# Side-chain swaps in an antibody against an excisionase family protein

The target is an excisionase family DNA-binding protein from Mycobacteriales, possibly a single domain of it.

Target sequence: MSHKALNKSHYRTYGDAMTENSAEQVARLHRIDSARERLGIGRSKIFELIASGELRSVKIGRTRLIPESAIIELIDRLENGVA

Starting antibody Fv: VH: QVQLVQSGAEVKKPGSSVKVSCKASGGSFDDATYHWVRQAPGQGLEWMGEILPEFGVTDYNQRFKGRVTITADESTSTAYMELSSLRSEDTAVYYCARRSPEVYTRALDIWGQGTLVTVSS VL: DIVMTQTPLSLSVTPGQPASISCRSSQSVRFSKSTNVLHWYLQKPGQSPQLLIYEASKRASGVPDRFSGSGSGTDFTLKISRVEAEDVGVYYCMQSLGGKRTFGQGTKLEIK

Here is the predicted structure of the unmutated complex.
């Protein structure tokens, strides 16, 4: 079974950080609707981004989820738009 | 390991259509994207389009606009590419390829064996 | 479309000698600060393409370490430190920045 534990606050993106007060990004997975709302886009657009690979996603069983880090990376690319 | 097995070679007349299949085995089908890439004799690789079977989302190279249709059947783990209004310059090997769902890669990492389509009168 | 231009288009190499192939894109293929979505494929005679290098510099599974990739933005290089007979074939770069993929024209590598 490949279910990774979903962790909130105080968890480092490295996966192994066990320090209680480390400053770090919140590691979480979003359902499509949550990711769509956070990005402010429609259903068709988020599917296009997933299909193209512009928005990373993972599957747990049959459920497709969007990592928080993928949302952050997409937003960063859009804000900085120029390579 | 995921493997892609394509349908056999076809000989077609100009003006007809061809539908090539690509069956995935040894892994999950609906969590990856499937791409079609063709190669005319002695020529390079040309991307034709892609599908994400889970949502039925497609994207096509505009060069083939209106002639290519990419579909998928989740129940048989098979992707299809149909090319209509065939011309002699459509003679090529047609490859299917998989973009794996693994995070951080956007490469086409698994390829089918190719399907030769010959268009001649 | 992002045009990918490879040089040289043909390369003849004595076994054991190094080889170098250039790929230039018509616009940046930088996806993020540390990621360039430029990939290298080898198509051996009579075979399907196989992935060698992904994201400019990462070797695919099973690829010998004599293959290395480098570059960023618009200028990329594939190097083979010591060419072997099994390296014969056509090398392609491919970009995957957006939804659409485009390939370079290919570089045919032959043994001299």
């Amino acid at each position: 079974m490949s279910h990774k534990a979903l962790n909130k606050s105080h968890y480092r993106t490295y996966g192994d950080a066990m320090t209680e007060n480390s400053a770090e990004q919140v590691a979480r997975l979003h359902r499509i609707d949550s990711a769509r709302e956070r990005l402010g886009i429609g259903r068709s657009k988020i599917f296009e981004l997933i299909a193209s690979g512009e928005l990373r996603s993972v599957k747990i069983g049959r459920t497709r989820l969007i990592p928080e880090s993928a949302i952050i990376e997409l937003i960063d690319r859009l804000e900085n738009g120029v390579a | 390991q995921v493997q892609l097995v394509q349908s056999g070679a076809e000989v077609k007349k100009p003006g007809s259509s061809v539908k090539v299949s690509c069956k995935a085995s040894g892994g999950s089908f609906d969590d990856a994207t499937y791409h079609w890439v063709r190669q005319a004799p002695g020529q390079g690789l040309e991307w034709m389009g892609e599908i994400l079977p889970e949502f039925g989302v497609t994207d096509y190279n505009q060069r083939f606009k209106g002639r290519v249709t990419i579909t998928a059947d989740e129940s048989t783990s098979t992707a299809y590419m149909e090319l209509s209004s065939l011309r002699s310059e459509d003679t090529a090997v047609y490859y299917c390829a998989r973009r794996s769902p693994e995070v951080y890669t956007r490469a086409l990492d698994i390829w089918g064996q190719g399907t030769l389509v010959t268009v001649s009168s | 479309d992002i045009v990918m231009t490879q040089t040289p288009l043909s390369l003849s190499v004595t076994p054991g000698q190094p080889a170098s192939i250039s790929c230039r894109s018509s616009q940046s293929v930088r996806f993020s600060k540390s990621t360039n979505v430029l990939h290298w494929y080898l198509q051996k005679p009579g075979q399907s393409p196989q992935l060698l290098i992904y994201e400019a510099s990462k070797r695919a599974s099973g690829v010998p370490d004599r293959f290395s990739g480098s570059g960023s933005g618009t200028d990329f290089t594939l190097k083979i430190s010591r060419v072997e007979a099994e390296d014969v074939g056509v090398y392609y770069c491919m970009q995957s920045l957006g939804g659409k993929r485009t390939f370079g024209q290919g570089t045919k590598l032959e043994i001299k």

The site includes helix residues Phe47, Ile50, Ala51 and Ser52, the loop from Gly53 to Ser57, the basic strand residues Lys59 and Arg64, and Arg77 on another helix.

H: and L: mark the binder's heavy and light chains, and target residues have no prefix. Numbering runs sequentially along each chain. All structures and effects on binding are computed, and none has been tested experimentally. Each candidate is built from and compared with the reference, the best design so far.

## 1. L:S28T and L:L97I

L:Ser28 has no stable target contact, and L:Leu97 only grazes Glu54. What do two conservative swaps do?

The predicted effect is neutral, so the reference stays. Threonine remains free of the target and isoleucine still grazes Glu54, which suggests that these peripheral positions tolerate small changes of shape.

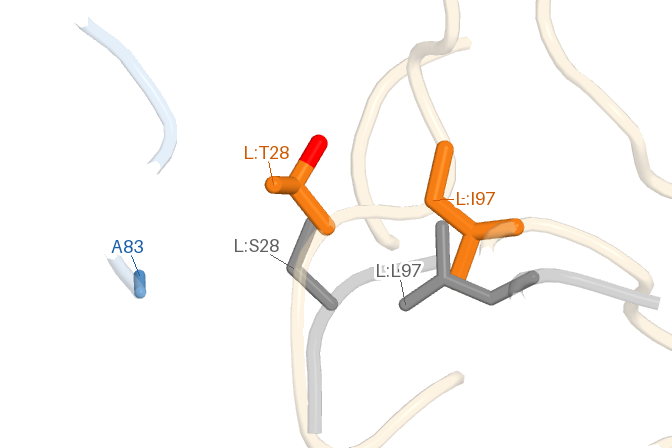
L:S28T and L:L97I with Ala83, showing old side chains in gray, new ones in orange and target residues in blue. Here and below, any dashes link polar atoms that lie close in one sampled model; the text counts only contacts that most of the models share.

## 2. H:E54Y

H:Glu54 forms salt bridges with Lys59 and Arg64 and lies against the latter. How does tyrosine fare here?

The candidate is far less likely to bind, by the model, and is dropped. No reliable pose emerges, so its contacts are unknown. Losing the charge may contribute in this design, but that does not establish a need for an acid.

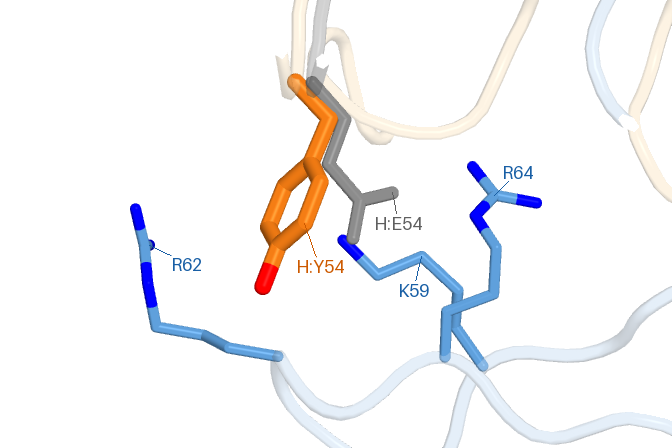
H:E54Y laid onto the reference pose, with Lys59, Arg62 and Arg64.

## 3. H:R106H

H:Arg106, in CDR-H3, hydrogen-bonds to the backbone of Ser52 and Gly53 and rests against Gly53 and Glu54. What happens with the shorter histidine?

The prediction hardly moves, and the reference stands. Histidine keeps only the packing against Gly53. Elsewhere, L:Ser32 meets Arg77 and H:Asp31 loses its backbone hydrogen bond to Arg64. Arginine's bonds apparently bring little net benefit.

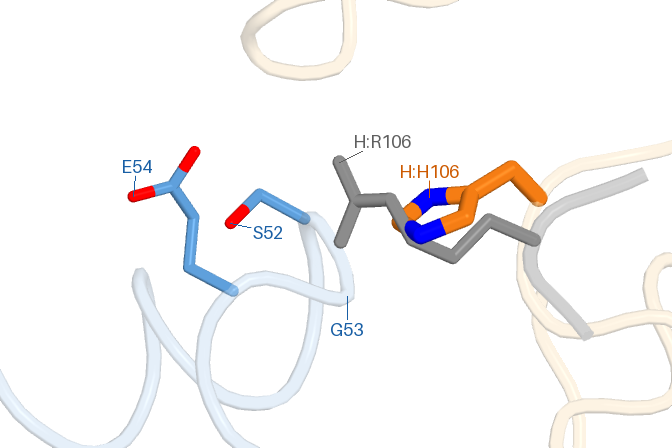
H:R106H with Ser52, Gly53 and Glu54.

## 4. H:P101L

H:Pro101, also in CDR-H3, just brushes Ser57. What does leucine change?

The predicted effect is large and positive, making this the new reference. Leucine packs against Arg64, and H:Asp31 trades its backbone bond to Arg64 for a salt bridge. H:Asp31 also leaves Lys59, and H:Phe55 leaves Ile50. A flexible, medium-sized hydrophobic residue probably fits beside arginine's aliphatic stem better than proline does.

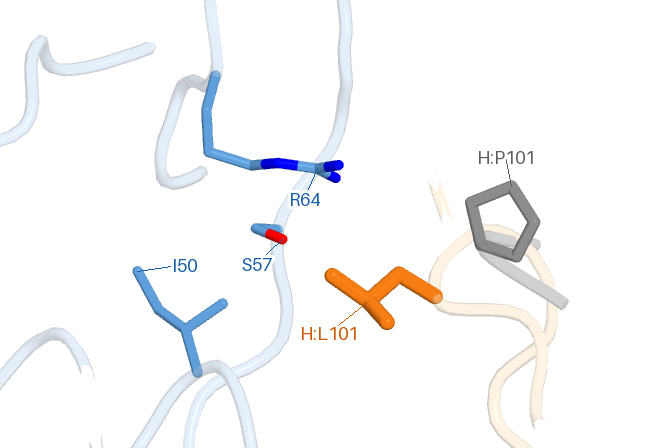
H:P101L with Ile50, Ser57 and Arg64.

## 5. H:L52F and L:R101Y

H:Leu52, in CDR-H2, sits against Ala51, while L:Arg101 has no lasting contact. What follows when both become aromatic?

By the model, this candidate is more likely to bind, and both swaps are carried forward. H:Phe52 covers Ile50 and Ala51, and H:Phe55 gains Ile32 and Ile50, although H:Thr33 loses Ala51. L:Tyr101 finds no steady partner. Better coverage of the hydrophobic helix face is a plausible cause, but neither swap is tested alone.

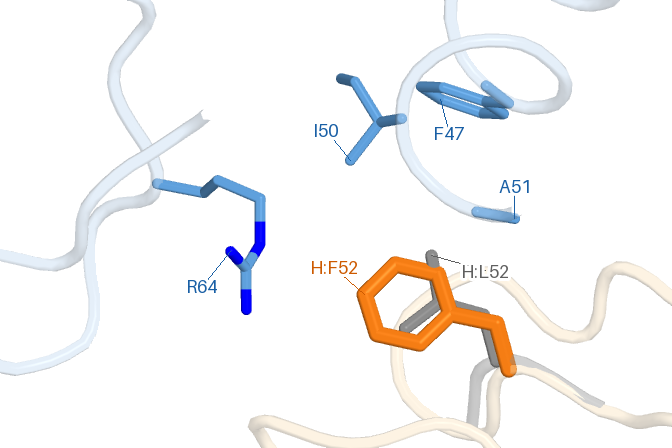
H:L52F with Phe47, Ile50, Ala51 and Arg64.

## 6. L:G98Y

L:Gly98, in CDR-L3, skims Ser52 and Glu54. Does adding a large side chain matter?

Predicted binding is about the same, so glycine stays. Tyrosine leans on Glu54 and H:Thr33 regains Ala51. The added contact may be too peripheral to count.

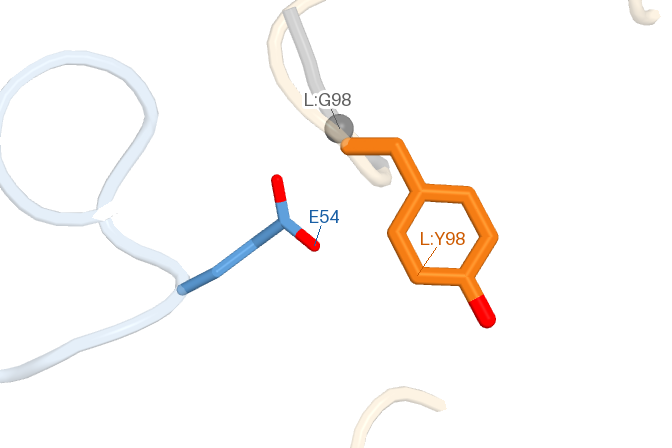
L:G98Y with Glu54.

## 7. H:F55R and L:F31T

H:Phe55 touches Ile32, Phe47, Ile50 and Arg64, while L:Phe31 lies against Glu54 and Arg77. What comes of replacing both rings?

The predicted effect is strongly negative, and neither swap is kept. H:Arg55 retains Phe47 but sits near the like-charged Arg43, and L:Thr31 has no stable contact. H:Glu54 loses its bridge to Lys59, while H:Thr33 meets Ala51 and L:Lys33 meets Glu73. Lost aromatic packing is a likely cause, though this candidate cannot separate the two positions.

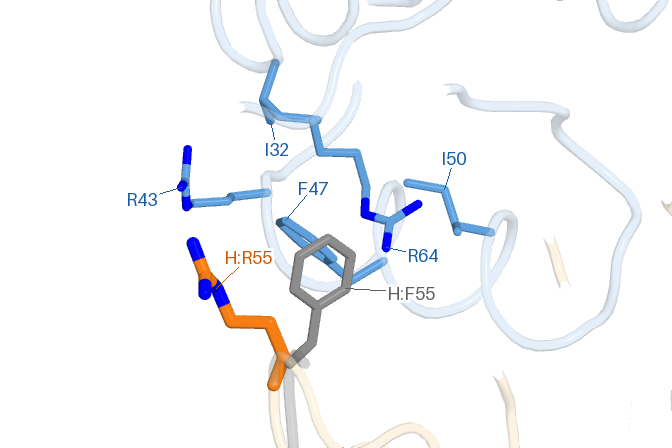
H:F55R with Ile32, Arg43, Phe47, Ile50 and Arg64.

## 8. H:R106H

In the current reference, H:Arg106 still bonds to the backbone of Ser52 and Gly53 and rests on Gly53. What does histidine do in this setting?

This time the predicted effect is positive, and the candidate becomes the reference. Histidine only grazes Gly53, and H:Thr33 returns to Ala51. These contacts do not readily explain the gain. The contrast with candidate 3 suggests that the swap's value depends on the changes adopted since.

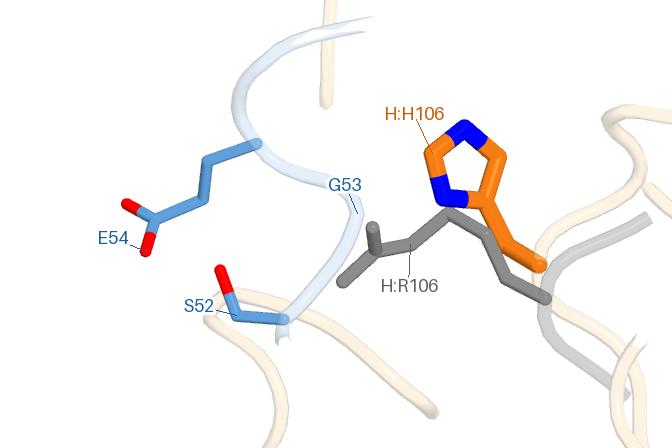
H:R106H with Ser52, Gly53 and Glu54.

## 9. H:T33L and H:R99S

H:Thr33 rests on Ala51, and H:Arg99 hydrogen-bonds to that residue's backbone. How do leucine and serine compare?

The model makes this candidate much less likely to bind, and it is set aside. Leucine still touches Ala51, but serine has no steady contact. H:Tyr104 loses its bond to the Gly53 backbone, while H:His106 gains Ser52. Serine is probably too short to reach the end of the helix, although leucine may share the blame.

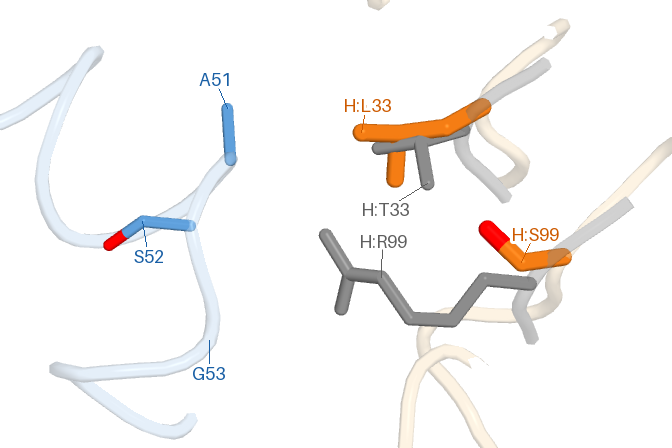
H:T33L and H:R99S with Ala51, Ser52 and Gly53.

## 10. H:F55R

H:Phe55 now contacts Phe47, Ile50 and Arg64. What does arginine do on its own?

The candidate is about as likely to bind, by the model, and the reference is unchanged. Arginine again keeps Phe47 and lies near Arg43, apparently at little cost. This points toward L:F31T, or the combination, as the problem in candidate 7, though the reference has changed in between.

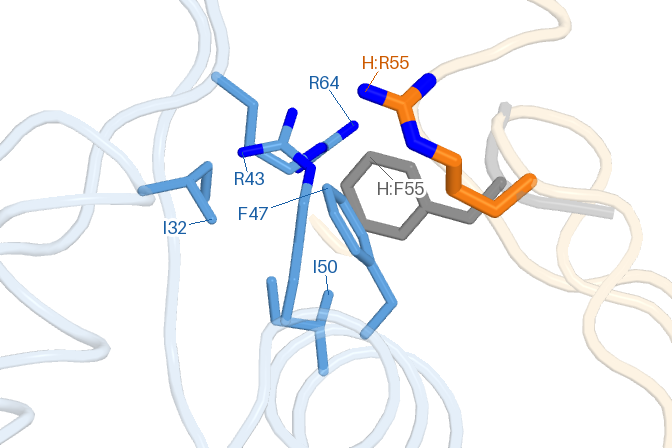
H:F55R with Ile32, Arg43, Phe47, Ile50 and Arg64.

## 11. H:F55E

What if the same ring, lying against Phe47, Ile50 and Arg64, gives way to a negative charge?

There is no clear predicted effect, so phenylalanine stays. Glutamate bridges to Arg43 and touches Phe47, which H:Phe52 also reaches, while H:Glu54 loses its bridge to Lys59. Since either charge is tolerated, this position may be partly exposed and need little beyond contact with Phe47.

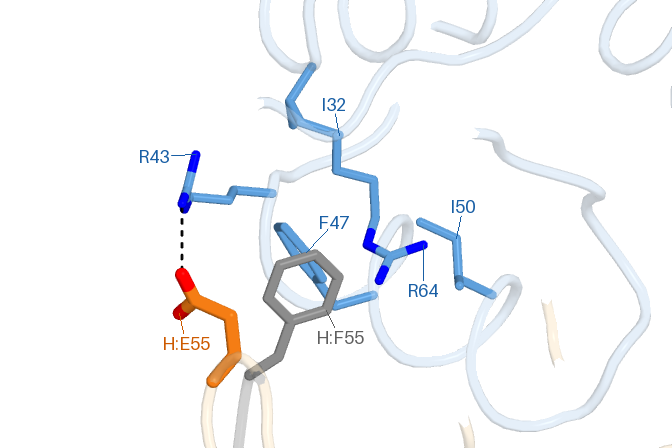
H:F55E with Ile32, Arg43, Phe47, Ile50 and Arg64.

## 12. H:E54W

H:Glu54 still pairs with Lys59 and Arg64. How does tryptophan fare in its place?

Modelled binding holds level, and the swap is not adopted. Tryptophan spreads over Lys59, Arg62, Thr63 and Arg64, and H:Ser28 hydrogen-bonds to Lys59. H:Phe55 loses Arg64 and H:Val57 loses Glu48. Broad packing may offset the missing salt bridges. Tyrosine's poor result in candidate 2 could reflect its different ring or the earlier reference.

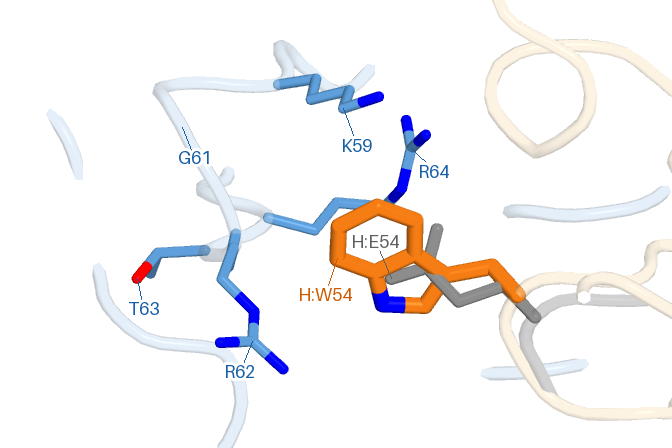
H:E54W with Lys59, Gly61, Arg62, Thr63 and Arg64.

## 13. L:F31L and L:K33S

In CDR-L1, L:Phe31 contacts Glu54 and Arg77, while L:Lys33 has no steady partner. What do smaller side chains do?

The predicted effect is negative, so the reference remains. Leucine holds Arg77 but loses Glu54, and serine makes no lasting contact. H:Tyr104 shifts its hydrogen bonding from Gly53 to Ser57. Together with candidate 7, this suggests that the ring usefully spans both target residues, though it is never replaced alone.

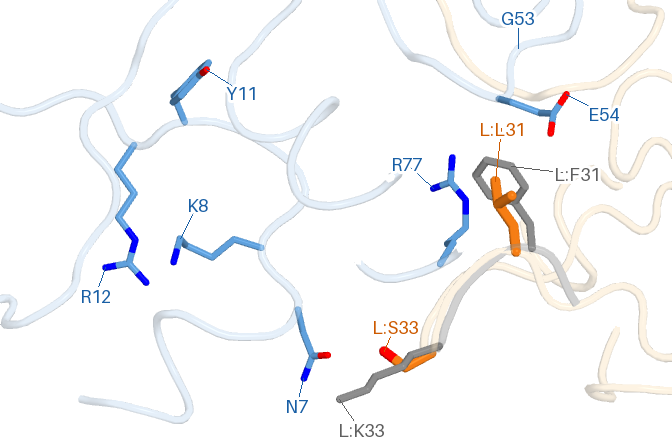
L:F31L and L:K33S with target residues including Gly53, Glu54 and Arg77.

## 14. H:L101Y

In this reference, H:Leu101 only lightly touches Ile50, Ser57 and Arg64. What happens with the larger tyrosine?

Binding becomes far less likely, by the model, and leucine is retained. Yet tyrosine packs against Ile50 and hydrogen-bonds to the backbone of Ile50 and Ala51, so the contacts do not explain the loss. The ring may crowd the site, or burying its hydroxyl may cost more than the bonds repay.

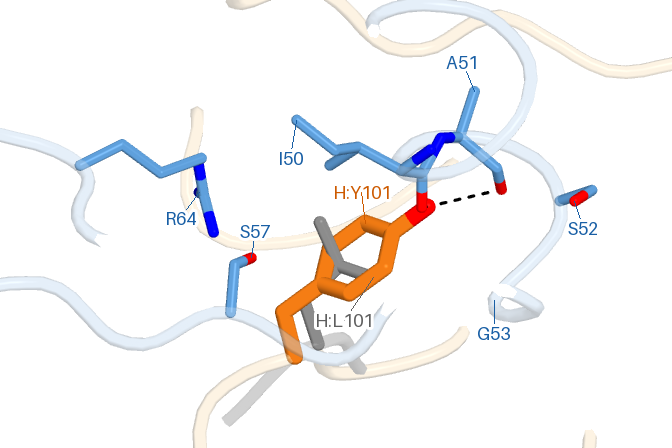
H:L101Y with Ile50, Ala51, Ser52, Gly53, Ser57 and Arg64.

## 15. H:F52Y

H:Phe52 lies against Ile50, Ala51 and Arg64. Does an added hydroxyl make a difference?

The prediction is essentially unchanged, as is the reference. Tyrosine keeps Ile50 and Ala51 and hydrogen-bonds to Arg64. H:Leu101 gains Ile50 as H:Phe55 loses it, and L:Gly99 bonds to Ser52, backbone to backbone. The ring common to both residues probably does the main work.

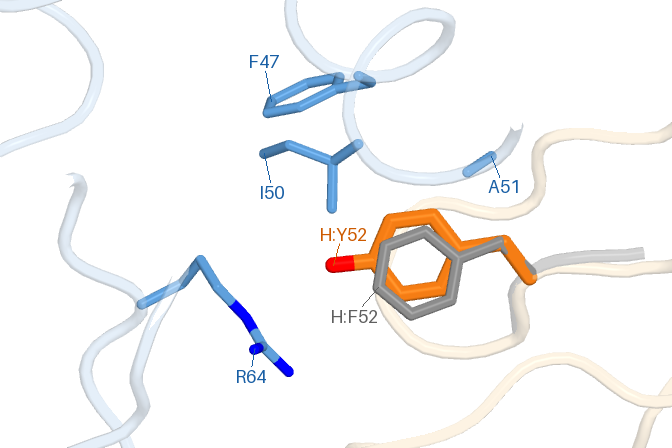
H:F52Y with Phe47, Ile50, Ala51 and Arg64.

## 16. H:Y104E

H:Tyr104 bonds to the Gly53 backbone and rests on Gly53 and Arg56. What does glutamate do here?

The predicted effect is negligible, and tyrosine stays. Glutamate merely brushes Gly53 and forms no salt bridge with Arg56, while H:Phe55 loses Ile50. Tyrosine's contacts seem dispensable in this setting.

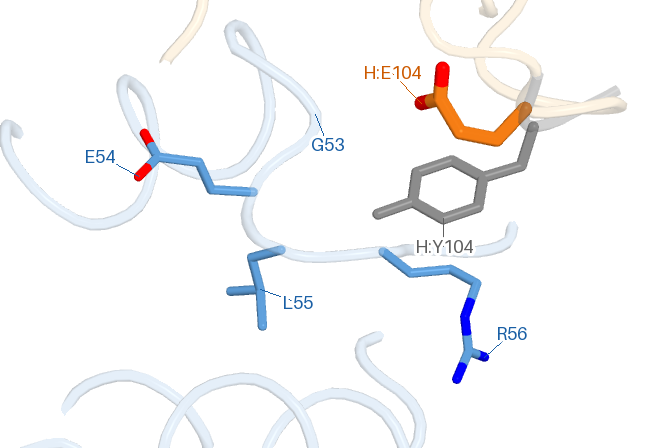
H:Y104E with Gly53, Glu54, Leu55 and Arg56.

## What the target wants from a binder

Candidate 8 is the best overall, carrying H:L52F, H:P101L, H:R106H and L:R101Y. By the model, it is far more likely to bind than the start, and its interface is predicted with confidence.

Final sequence: VH: QVQLVQSGAEVKKPGSSVKVSCKASGGSFDDATYHWVRQAPGQGLEWMGEIFPEFGVTDYNQRFKGRVTITADESTSTAYMELSSLRSEDTAVYYCARRSLEVYTHALDIWGQGTLVTVSS VL: DIVMTQTPLSLSVTPGQPASISCRSSQSVRFSKSTNVLHWYLQKPGQSPQLLIYEASKRASGVPDRFSGSGSGTDFTLKISRVEAEDVGVYYCMQSLGGKYTFGQGTKLEIK

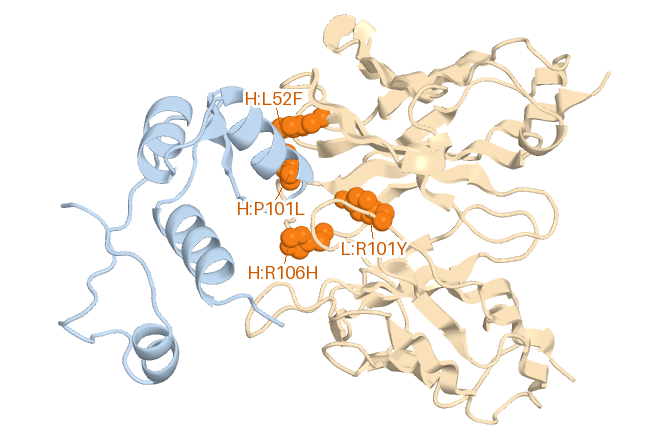
The final complex, with the target pale blue, the binder pale orange and side chains that differ from the start as orange spheres.

The predictions favor leucine at H:101, near Ile50 and Arg64, well above proline or tyrosine. They also favor histidine at H:106 once the other retained swaps are present. Paired swaps give less direct support for an aromatic ring at H:52 over Ile50 and Ala51, for H:Arg99 with H:Thr33 at Ala51, and for L:Phe31 across Glu54 and Arg77.

H:Asp30, H:Asp31 and H:Glu54 complement the basic Lys59 and Arg64, although tryptophan serves about as well at H:54 in the final design. H:55 accepts either charge, and H:104 accepts glutamate.

The predictions argue against tyrosine at H:101, tyrosine at H:54 in the starting design, and the paired swaps that remove H:Arg99 or L:Phe31. Extra contacts alone are a poor guide, and a neutral swap can deserve another test after its surroundings change.